# Editing a minibinder against a cyanobacterial CheW-like protein

Target, a CheW-like domain-containing protein from Cyanophyceae: MIQEYCRLRVSSLLRIAIPVDYVDEVLQLQSQDISPIPAVHPCLLGVTNQRGSLLWVLHLEKFFGIQPMPLAKPIMAIALRLAMPDGEIRRLACVVMGLEEIITLDPQKLFPVPDKLPPRSKSLLLGLAKIDGNTYGIVNINEIFRILNPDVGISEESAKLVGISTA

Starting binder, 76 residues: SKLFDEMIKVKQFLGKGKYSEKEVKESLDKLEKMFEKSGKNPELSLELIFLLFEIGSISKENKKKVDRLIKKVESN

Here is the predicted structure of the unmutated complex.
């Protein structure tokens, strides 16, 4: 029931928390490490090469519909991993403003989200928590991957997002 | 934007941890005025709602005003 959460700053005024189990690693990227891909979801900055594999980079601030600030130098990102029901592992780097300390909380004791949040934000949040005087949105990680890839399994949408050829 | 700058100031004020219910009310009044004057700002809605939620969590006296403002922001 009690779980560990990684606390993240998405913007100057938006803080979120995600279960540590979804966190693969922290990355620092230069802008040139991200190769833009045309004709993809507008919140995807592009792909980066991580140890020989391509990893999509999501502009998390934009994904929440927030007015974006200029990207930091270097760009801090947190790589997420999600095990799909078929055993496939999906990964996604999310740009954040900063990291905060890990905390424990009970996901069954969250405050409900406000009834009429903007639609994207409402679907992305499981609830709210107050920690050290700040409000944290508890993020639905599955929803992030669902929005960027409408099928739970492997799909042409996923292949399009990573820019692989269709031979 | 001027609304965003005011939101930052209010966040910093709350972070000090020492404030009166009157000072909280004044901050809410100022945020409301700037929100109404700024026009439609969907890009700031989520951050403003989070800030208002924080205010409502620390101020029972101002909770009703916070809830009203959240509804205004949601309708934007």
């Amino acid at each position: 029931m009690i779980q560990e959460y990684c606390r993240l700053r998405v913007s100057s005024l938006l803080r979120i928390a995600i279960p540590v189990d979804y966190v693969d690693e922290v990355l620092q990227l230069q802008s040139q490490d991200i190769s833009p891909i045309p004709a993809v979801h507008p919140c995807l900055l592009g792909v980066t090469n991580q140890r020989g594999s391509l990893l999509w980079v999501l502009h998390l601030e934009k994904f929440f519909g927030i007015q974006p600030m200029p990207l930091a130098k270097p760009i801090m990102a947190i790589a997420l991993r999600l095990a799909m029901p078929d055993g496939e592992i999906r990964r996604l780097a999310c740009v954040v403003m900063g990291l905060e300390e890990i905390i424990t909380l009970d996901p069954q004791k969250l405050f409900p989200v406000p009834d009429k949040l903007p639609p994207r934000s409402k679907s992305l949040l499981l609830g709210l928590a107050k920690i050290d005087g700040n409000t944290y949105g508890i993020v639905n990680i599955n929803e992030i991957f669902r929005i960027l890839n409408p099928d739970v399994g492997i799909s042409e949408e996923s292949a399009k997002l990573v820019g692989i050829s269709t031979a | 934007s001027k609304l965003f700058d005011e939101m930052i100031k209010v966040k910093q004020f709350l972070g000090k941890g020492k404030y009166s219910e009157k000072e909280v009310k004044e901050s809410l009044d100022k945020l409301e005025k700037m929100f109404e004057k700024s026009g439609k700002n969907p890009e700031l809605s989520l951050e403003l709602i989070f800030l208002l939620f924080e205010i409502g969590s620390i101020s029972k006296e101002n909770k009703k005003k916070v809830d009203r403002l959240i509804k205004k922001v949601e309708s934007n």

The site combines hydrophobic target residues, including Leu13, Leu14, Phe64 and Leu128, with polar ones such as Ser11, Lys130 and Thr135. The binder lays helix 3 across it, with further contacts from helices 1 and 4. All structures and outcomes are computed estimates of the interface, untested by experiment. Each variant is made from, and compared with, the best design so far, called the reference.

## S57D

What happens when binder Ser57, on helix 3, becomes aspartate?

Prediction: The edit is predicted to be beneficial and enters the reference. Serine rests against target Lys130; aspartate keeps that contact and adds a salt bridge, a plausible source of the gain. Binder Phe53 also trades target Phe111 and Thr135 for Pro114.

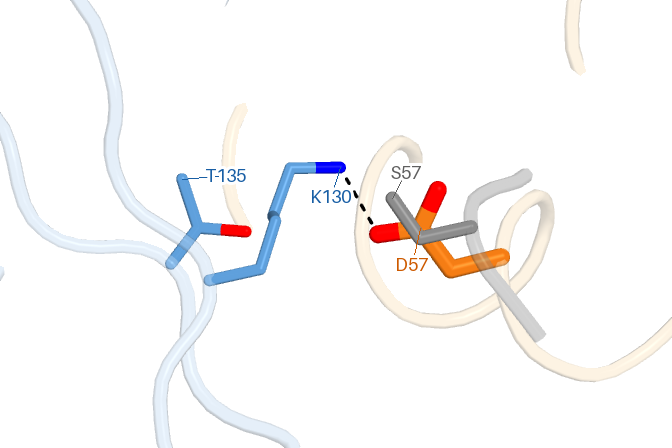
S57D beside target Lys130 and Thr135, with the old side chain gray, the new one orange and target residues blue. Only one of the repeated predictions is pictured each time, with dashes for its possible hydrogen bonds; the text counts only contacts that most of the models share.

## E74R

How does reversing the charge of binder Glu74, on helix 4, fare?

Prediction: Arginine is predicted to be strongly deleterious, so Glu74 stays. Glutamate lies against target Lys116. Arginine hydrogen-bonds to the target backbone from Asp115 to Leu117, but brings positive charge near target Lys122. Repulsion may outweigh the added bonds.

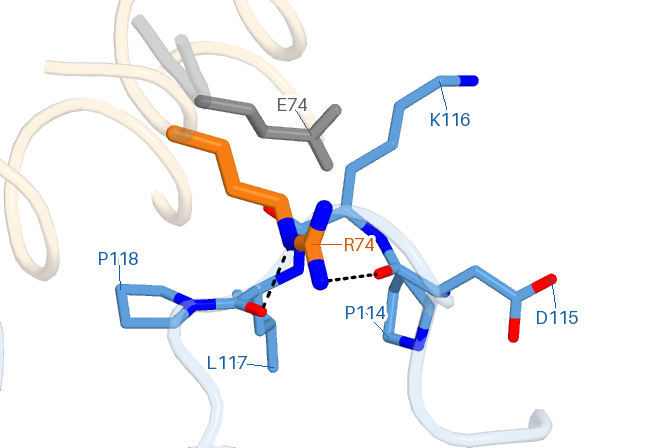
E74R with the target segment from Pro114 to Pro118.

## F50V

What follows when valine replaces binder Phe50, midway along helix 3?

Prediction: A strongly deleterious effect is expected, and Phe50 remains. The ring reaches target Leu14, Leu125, Leu128, Thr135 and Gly137, whereas valine reaches only Thr135. Although still hydrophobic, it probably leaves much of this pocket empty.

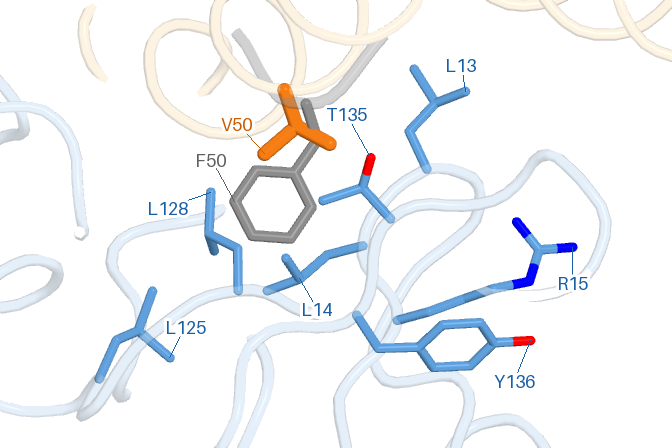
F50V among target Leu14, Leu125, Leu128 and Thr135.

## E47D and E54L

What if two helix 3 glutamates change together, binder Glu47 to aspartate and Glu54 to leucine?

Prediction: The pair is predicted to be strongly deleterious and is dropped. Glu47 hydrogen-bonds to target Ser11 and lies against Leu13 and Ile66, while Glu54 bonds to the backbone of target Thr135. Aspartate may fall short, and leucine's side chain cannot hydrogen-bond. The variant cannot be placed reliably, however, and neither edit can be blamed alone.

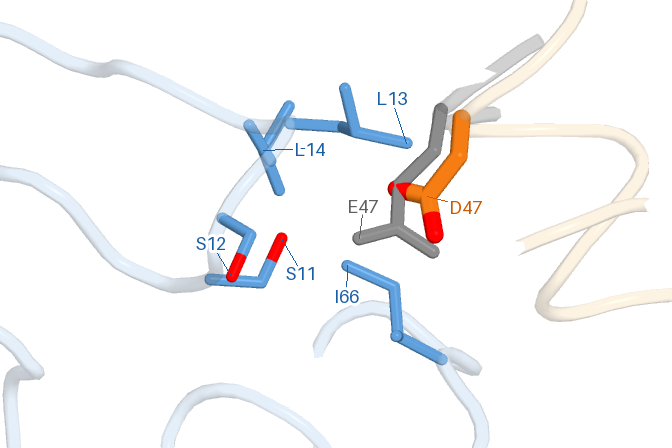
E47D near target Ser11, Leu13 and Ile66, with the variant laid onto the reference's pose.

## L46G

What comes of exchanging binder Leu46, on helix 3, for glycine?

Prediction: This is predicted to be strongly deleterious, leaving the reference unchanged. Leucine nestles against target Leu14, Phe64 and Ser121; with glycine, no dependable arrangement emerges. Lost hydrophobic packing and a floppier helix could both contribute.

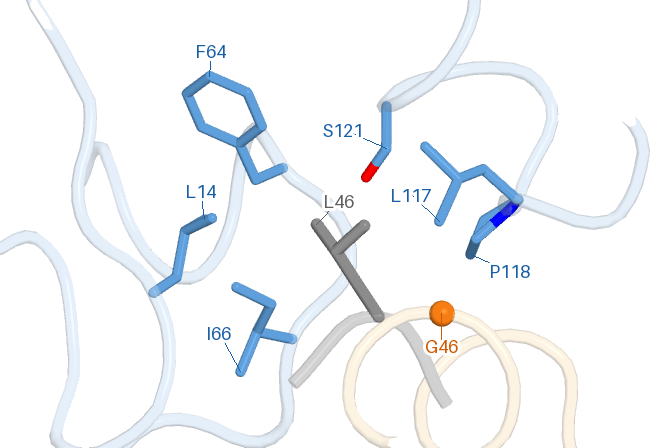
L46G facing target Leu14, Phe64 and Ser121.

## K11I and L46I

How does the binder respond to isoleucine in place of both Lys11, on helix 1, and Leu46?

Prediction: Together the edits are predicted to be strongly deleterious, and neither is kept. Lys11 touches target Leu13 and hydrogen-bonds to Asn134, despite sitting near the target's positive Arg15. Isoleucine cannot make that bond, and at position 46 its branching near the backbone may fit poorly. The variant's placement is too uncertain to check either idea.

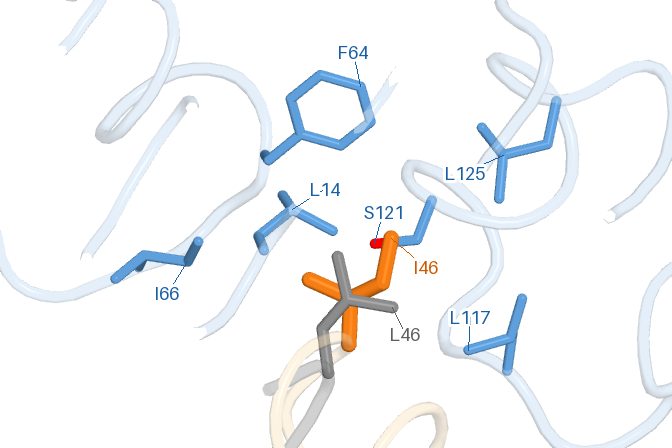
L46I with target Leu14, Phe64 and Ser121.

## F4R

What does arginine do in place of binder Phe4, early in helix 1?

Prediction: It is predicted to be beneficial, and F4R joins S57D in the reference. Phenylalanine leans on target Leu13, while arginine instead forms a salt bridge with target Glu61 and lies along Met69. Binder Met7 and Ile8 also cover target Leu13, so the new charge pair may cost little packing.

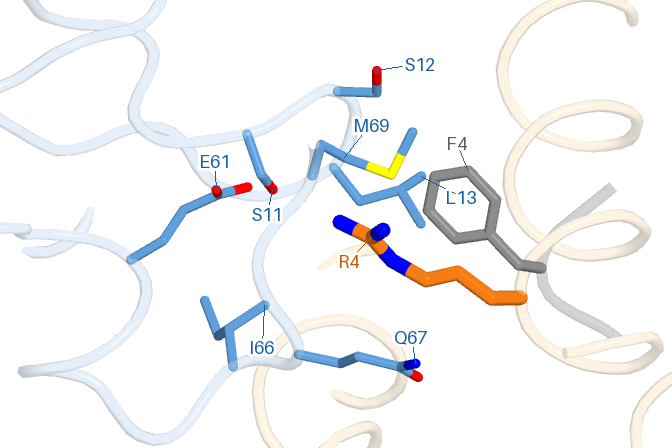
F4R with target Leu13, Glu61 and Met69.

## S75K

What results when binder Ser75, on helix 4, becomes lysine?

Prediction: The change is predicted to be neutral and is not adopted. Serine only grazes target Lys116, and lysine finds no lasting partner, suggesting that this position contributes little.

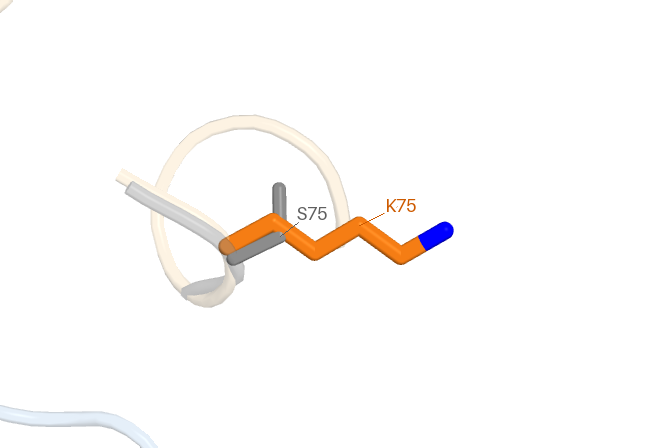
S75K, with no target residue close enough to draw.

## I8L

And if binder Ile8, on helix 1, becomes its isomer leucine?

Prediction: A neutral outcome is expected, so Ile8 stays. Both side chains cover target Ser12 and Leu13, a patch that apparently accepts either shape. Binder Glu74 loses its packing against target Lys116 without evident cost.

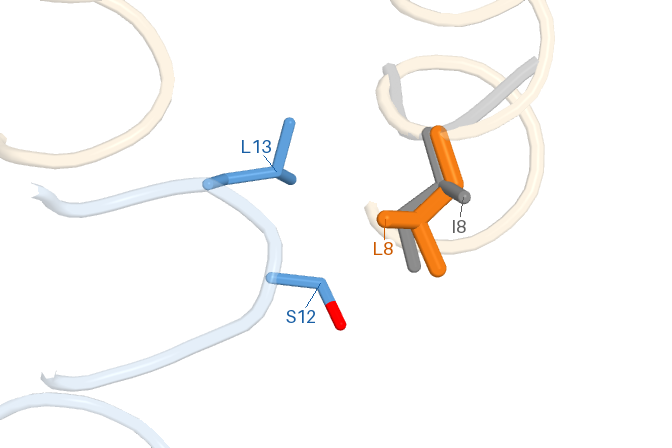
I8L against target Ser12 and Leu13.

## E43N

What is the effect of asparagine in place of binder Glu43, early in helix 3?

Prediction: The edit is predicted to be neutral, and the reference stands. Glutamate rests on target Gln67, whereas asparagine merely brushes Gly65, Ile66 and Gln67. Binder Ser45 and Leu46 gain contacts with target Pro118 and Leu117, respectively, perhaps offsetting the loss.

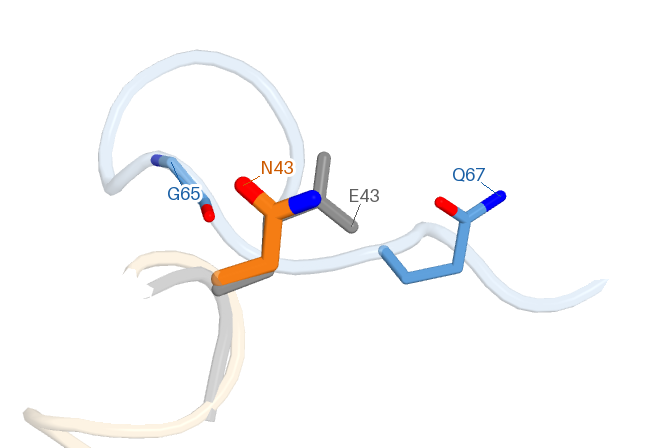
E43N near target Gly65 and Gln67.

## E43G and E54D

What happens when binder Glu43 becomes glycine while Glu54 becomes aspartate?

Prediction: The combination is predicted to be beneficial, and both edits carry forward. Gly43 gives up target Gln67 and only skims the surface. Asp54 keeps the backbone hydrogen bond to target Thr135 and adds one to its side chain. Elsewhere, binder Pro42 meets target Pro118, binder Phe53 regains target Thr135, and binder Glu74 bonds to the backbone of target Lys116. The shorter residues may let the binder settle better, but their contributions cannot be separated.

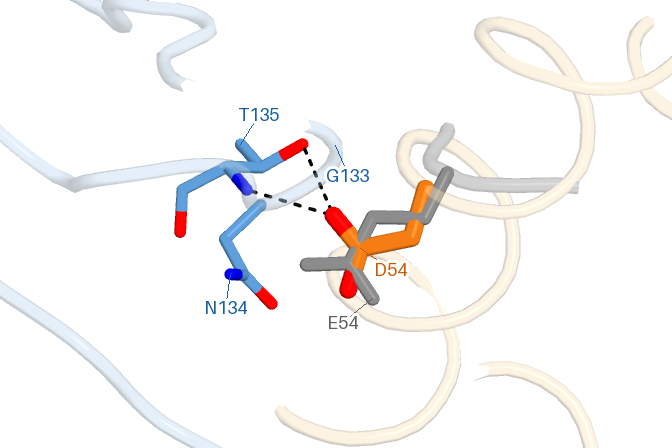
E54D beside target Gly133, Asn134 and Thr135.

## K11N and F50I

How does the binder fare with asparagine for Lys11 and isoleucine for Phe50?

Prediction: This variant is predicted to be strongly deleterious and is set aside. Asn11 keeps target Leu13 but loses the bond to Asn134. Of the ring's target contacts, Ile50 retains only Thr135. A new salt bridge from binder Asp54 to target Lys130 does not rescue the design. The resemblance to F50V suggests an underfilled pocket, though K11N may contribute.

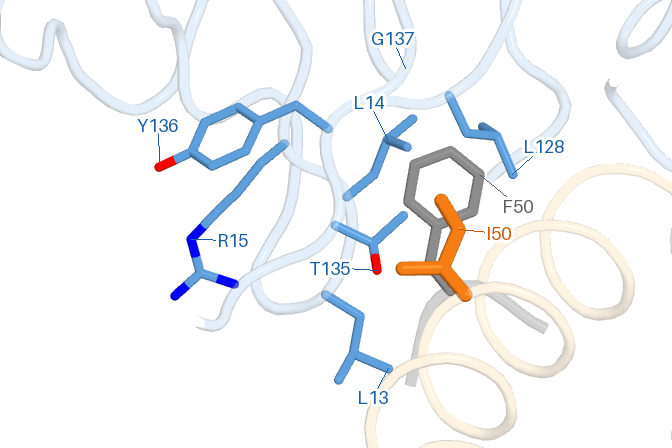
F50I among target Leu14, Leu128, Thr135 and Tyr136.

## E47D and F53L

What if aspartate at binder position 47 accompanies leucine in place of Phe53, also on helix 3?

Prediction: The result is predicted to be strongly deleterious, and both edits are discarded. Phe53 covers target Pro114, Leu128 and Thr135, and Glu47 bonds to target Ser11. Both replacements have less reach, but without a trustworthy model of the complex the cause stays open.

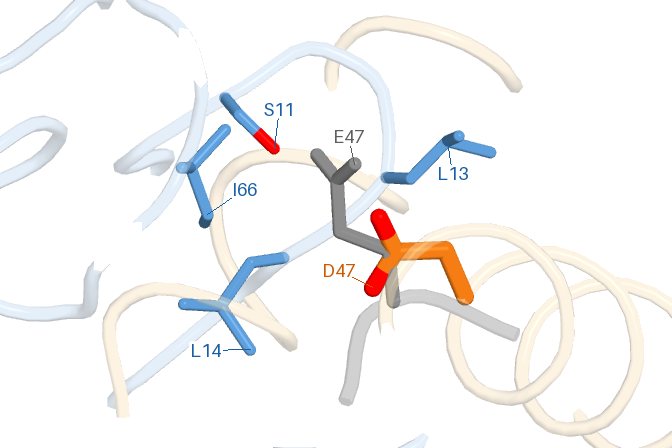
E47D near target Ser11, Leu13 and Ile66, with the variant superimposed on the reference's pose.

## L46T

What does threonine do at binder position 46?

Prediction: It is predicted to be deleterious, so Leu46 is retained. Threonine hydrogen-bonds to target Ser121 but loses leucine's contacts with target Leu14 and Phe64. Binder Glu74 also loses its bond to the target backbone. The new polar contact seems a poor trade for hydrophobic burial.

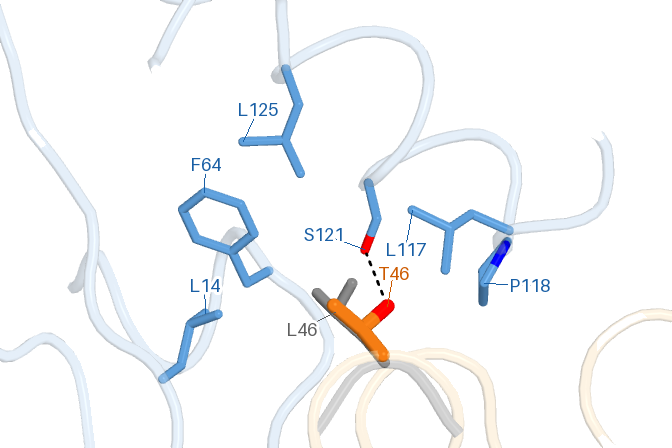
L46T with target Leu14, Phe64 and Ser121.

## K11L and F53W

What follows from leucine for binder Lys11 and tryptophan for Phe53?

Prediction: These edits are predicted to be strongly deleterious, and the reference holds. Leucine cannot reproduce lysine's bond to target Asn134, and tryptophan may crowd the space beside target Pro114 and Leu128. Both explanations are tentative, since the edits come together and the binder's position is unresolved.

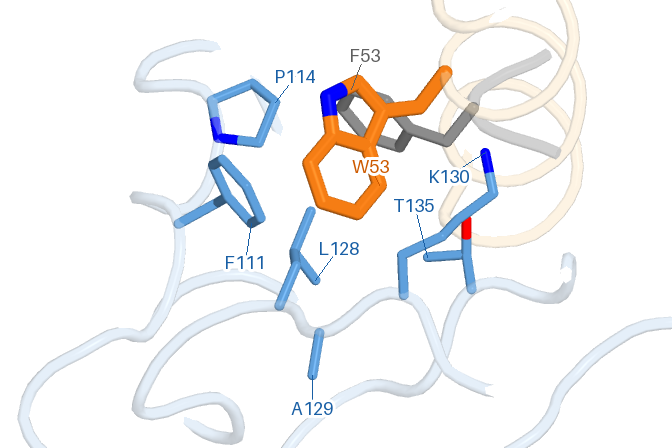
F53W among target Phe111, Pro114, Leu128 and Thr135.

## What the target wants

The best design carries F4R, E43G, E54D and S57D. Its interface is modelled with confidence and predicted to be far better than the starting one.

Final binder: SKLRDEMIKVKQFLGKGKYSEKEVKESLDKLEKMFEKSGKNPGLSLELIFLLFDIGDISKENKKKVDRLIKKVESN

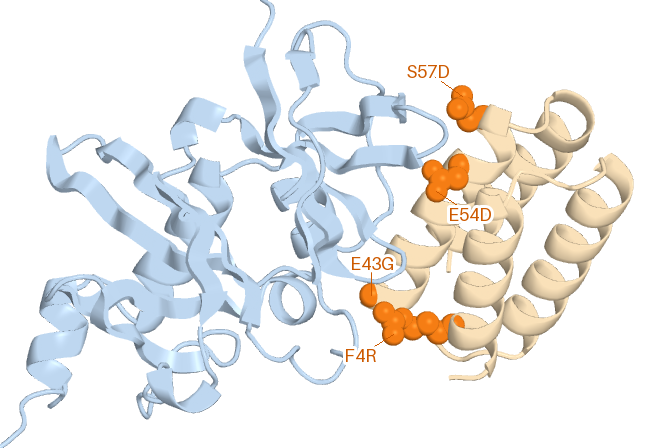
The final complex, with the target pale blue, the binder pale orange and side chains that differ from the start as orange spheres.

The predictions favor a well-filled hydrophobic center on binder helix 3: phenylalanine at 50 for the pocket around target Leu14, Leu125 and Leu128, and leucine at 46 against target Phe64. They disfavor smaller residues at either position, even one that adds a hydrogen bond.

Around that center they favor complementary charges: binder Arg4 by target Glu61, and binder Asp57 by target Lys130, although the final model shows the latter pair touching without a salt bridge. At binder position 74, facing a lysine-bearing stretch, glutamate is preferred to arginine. Binder Asp54, bonded to target Thr135, is favored together with Gly43.

Binder Lys11, Glu47 and Phe53 look worth keeping, the first two for hydrogen bonds and the last for aromatic packing, though each is edited only in a pair. Positions 8, 43 and 75 appear more tolerant of change.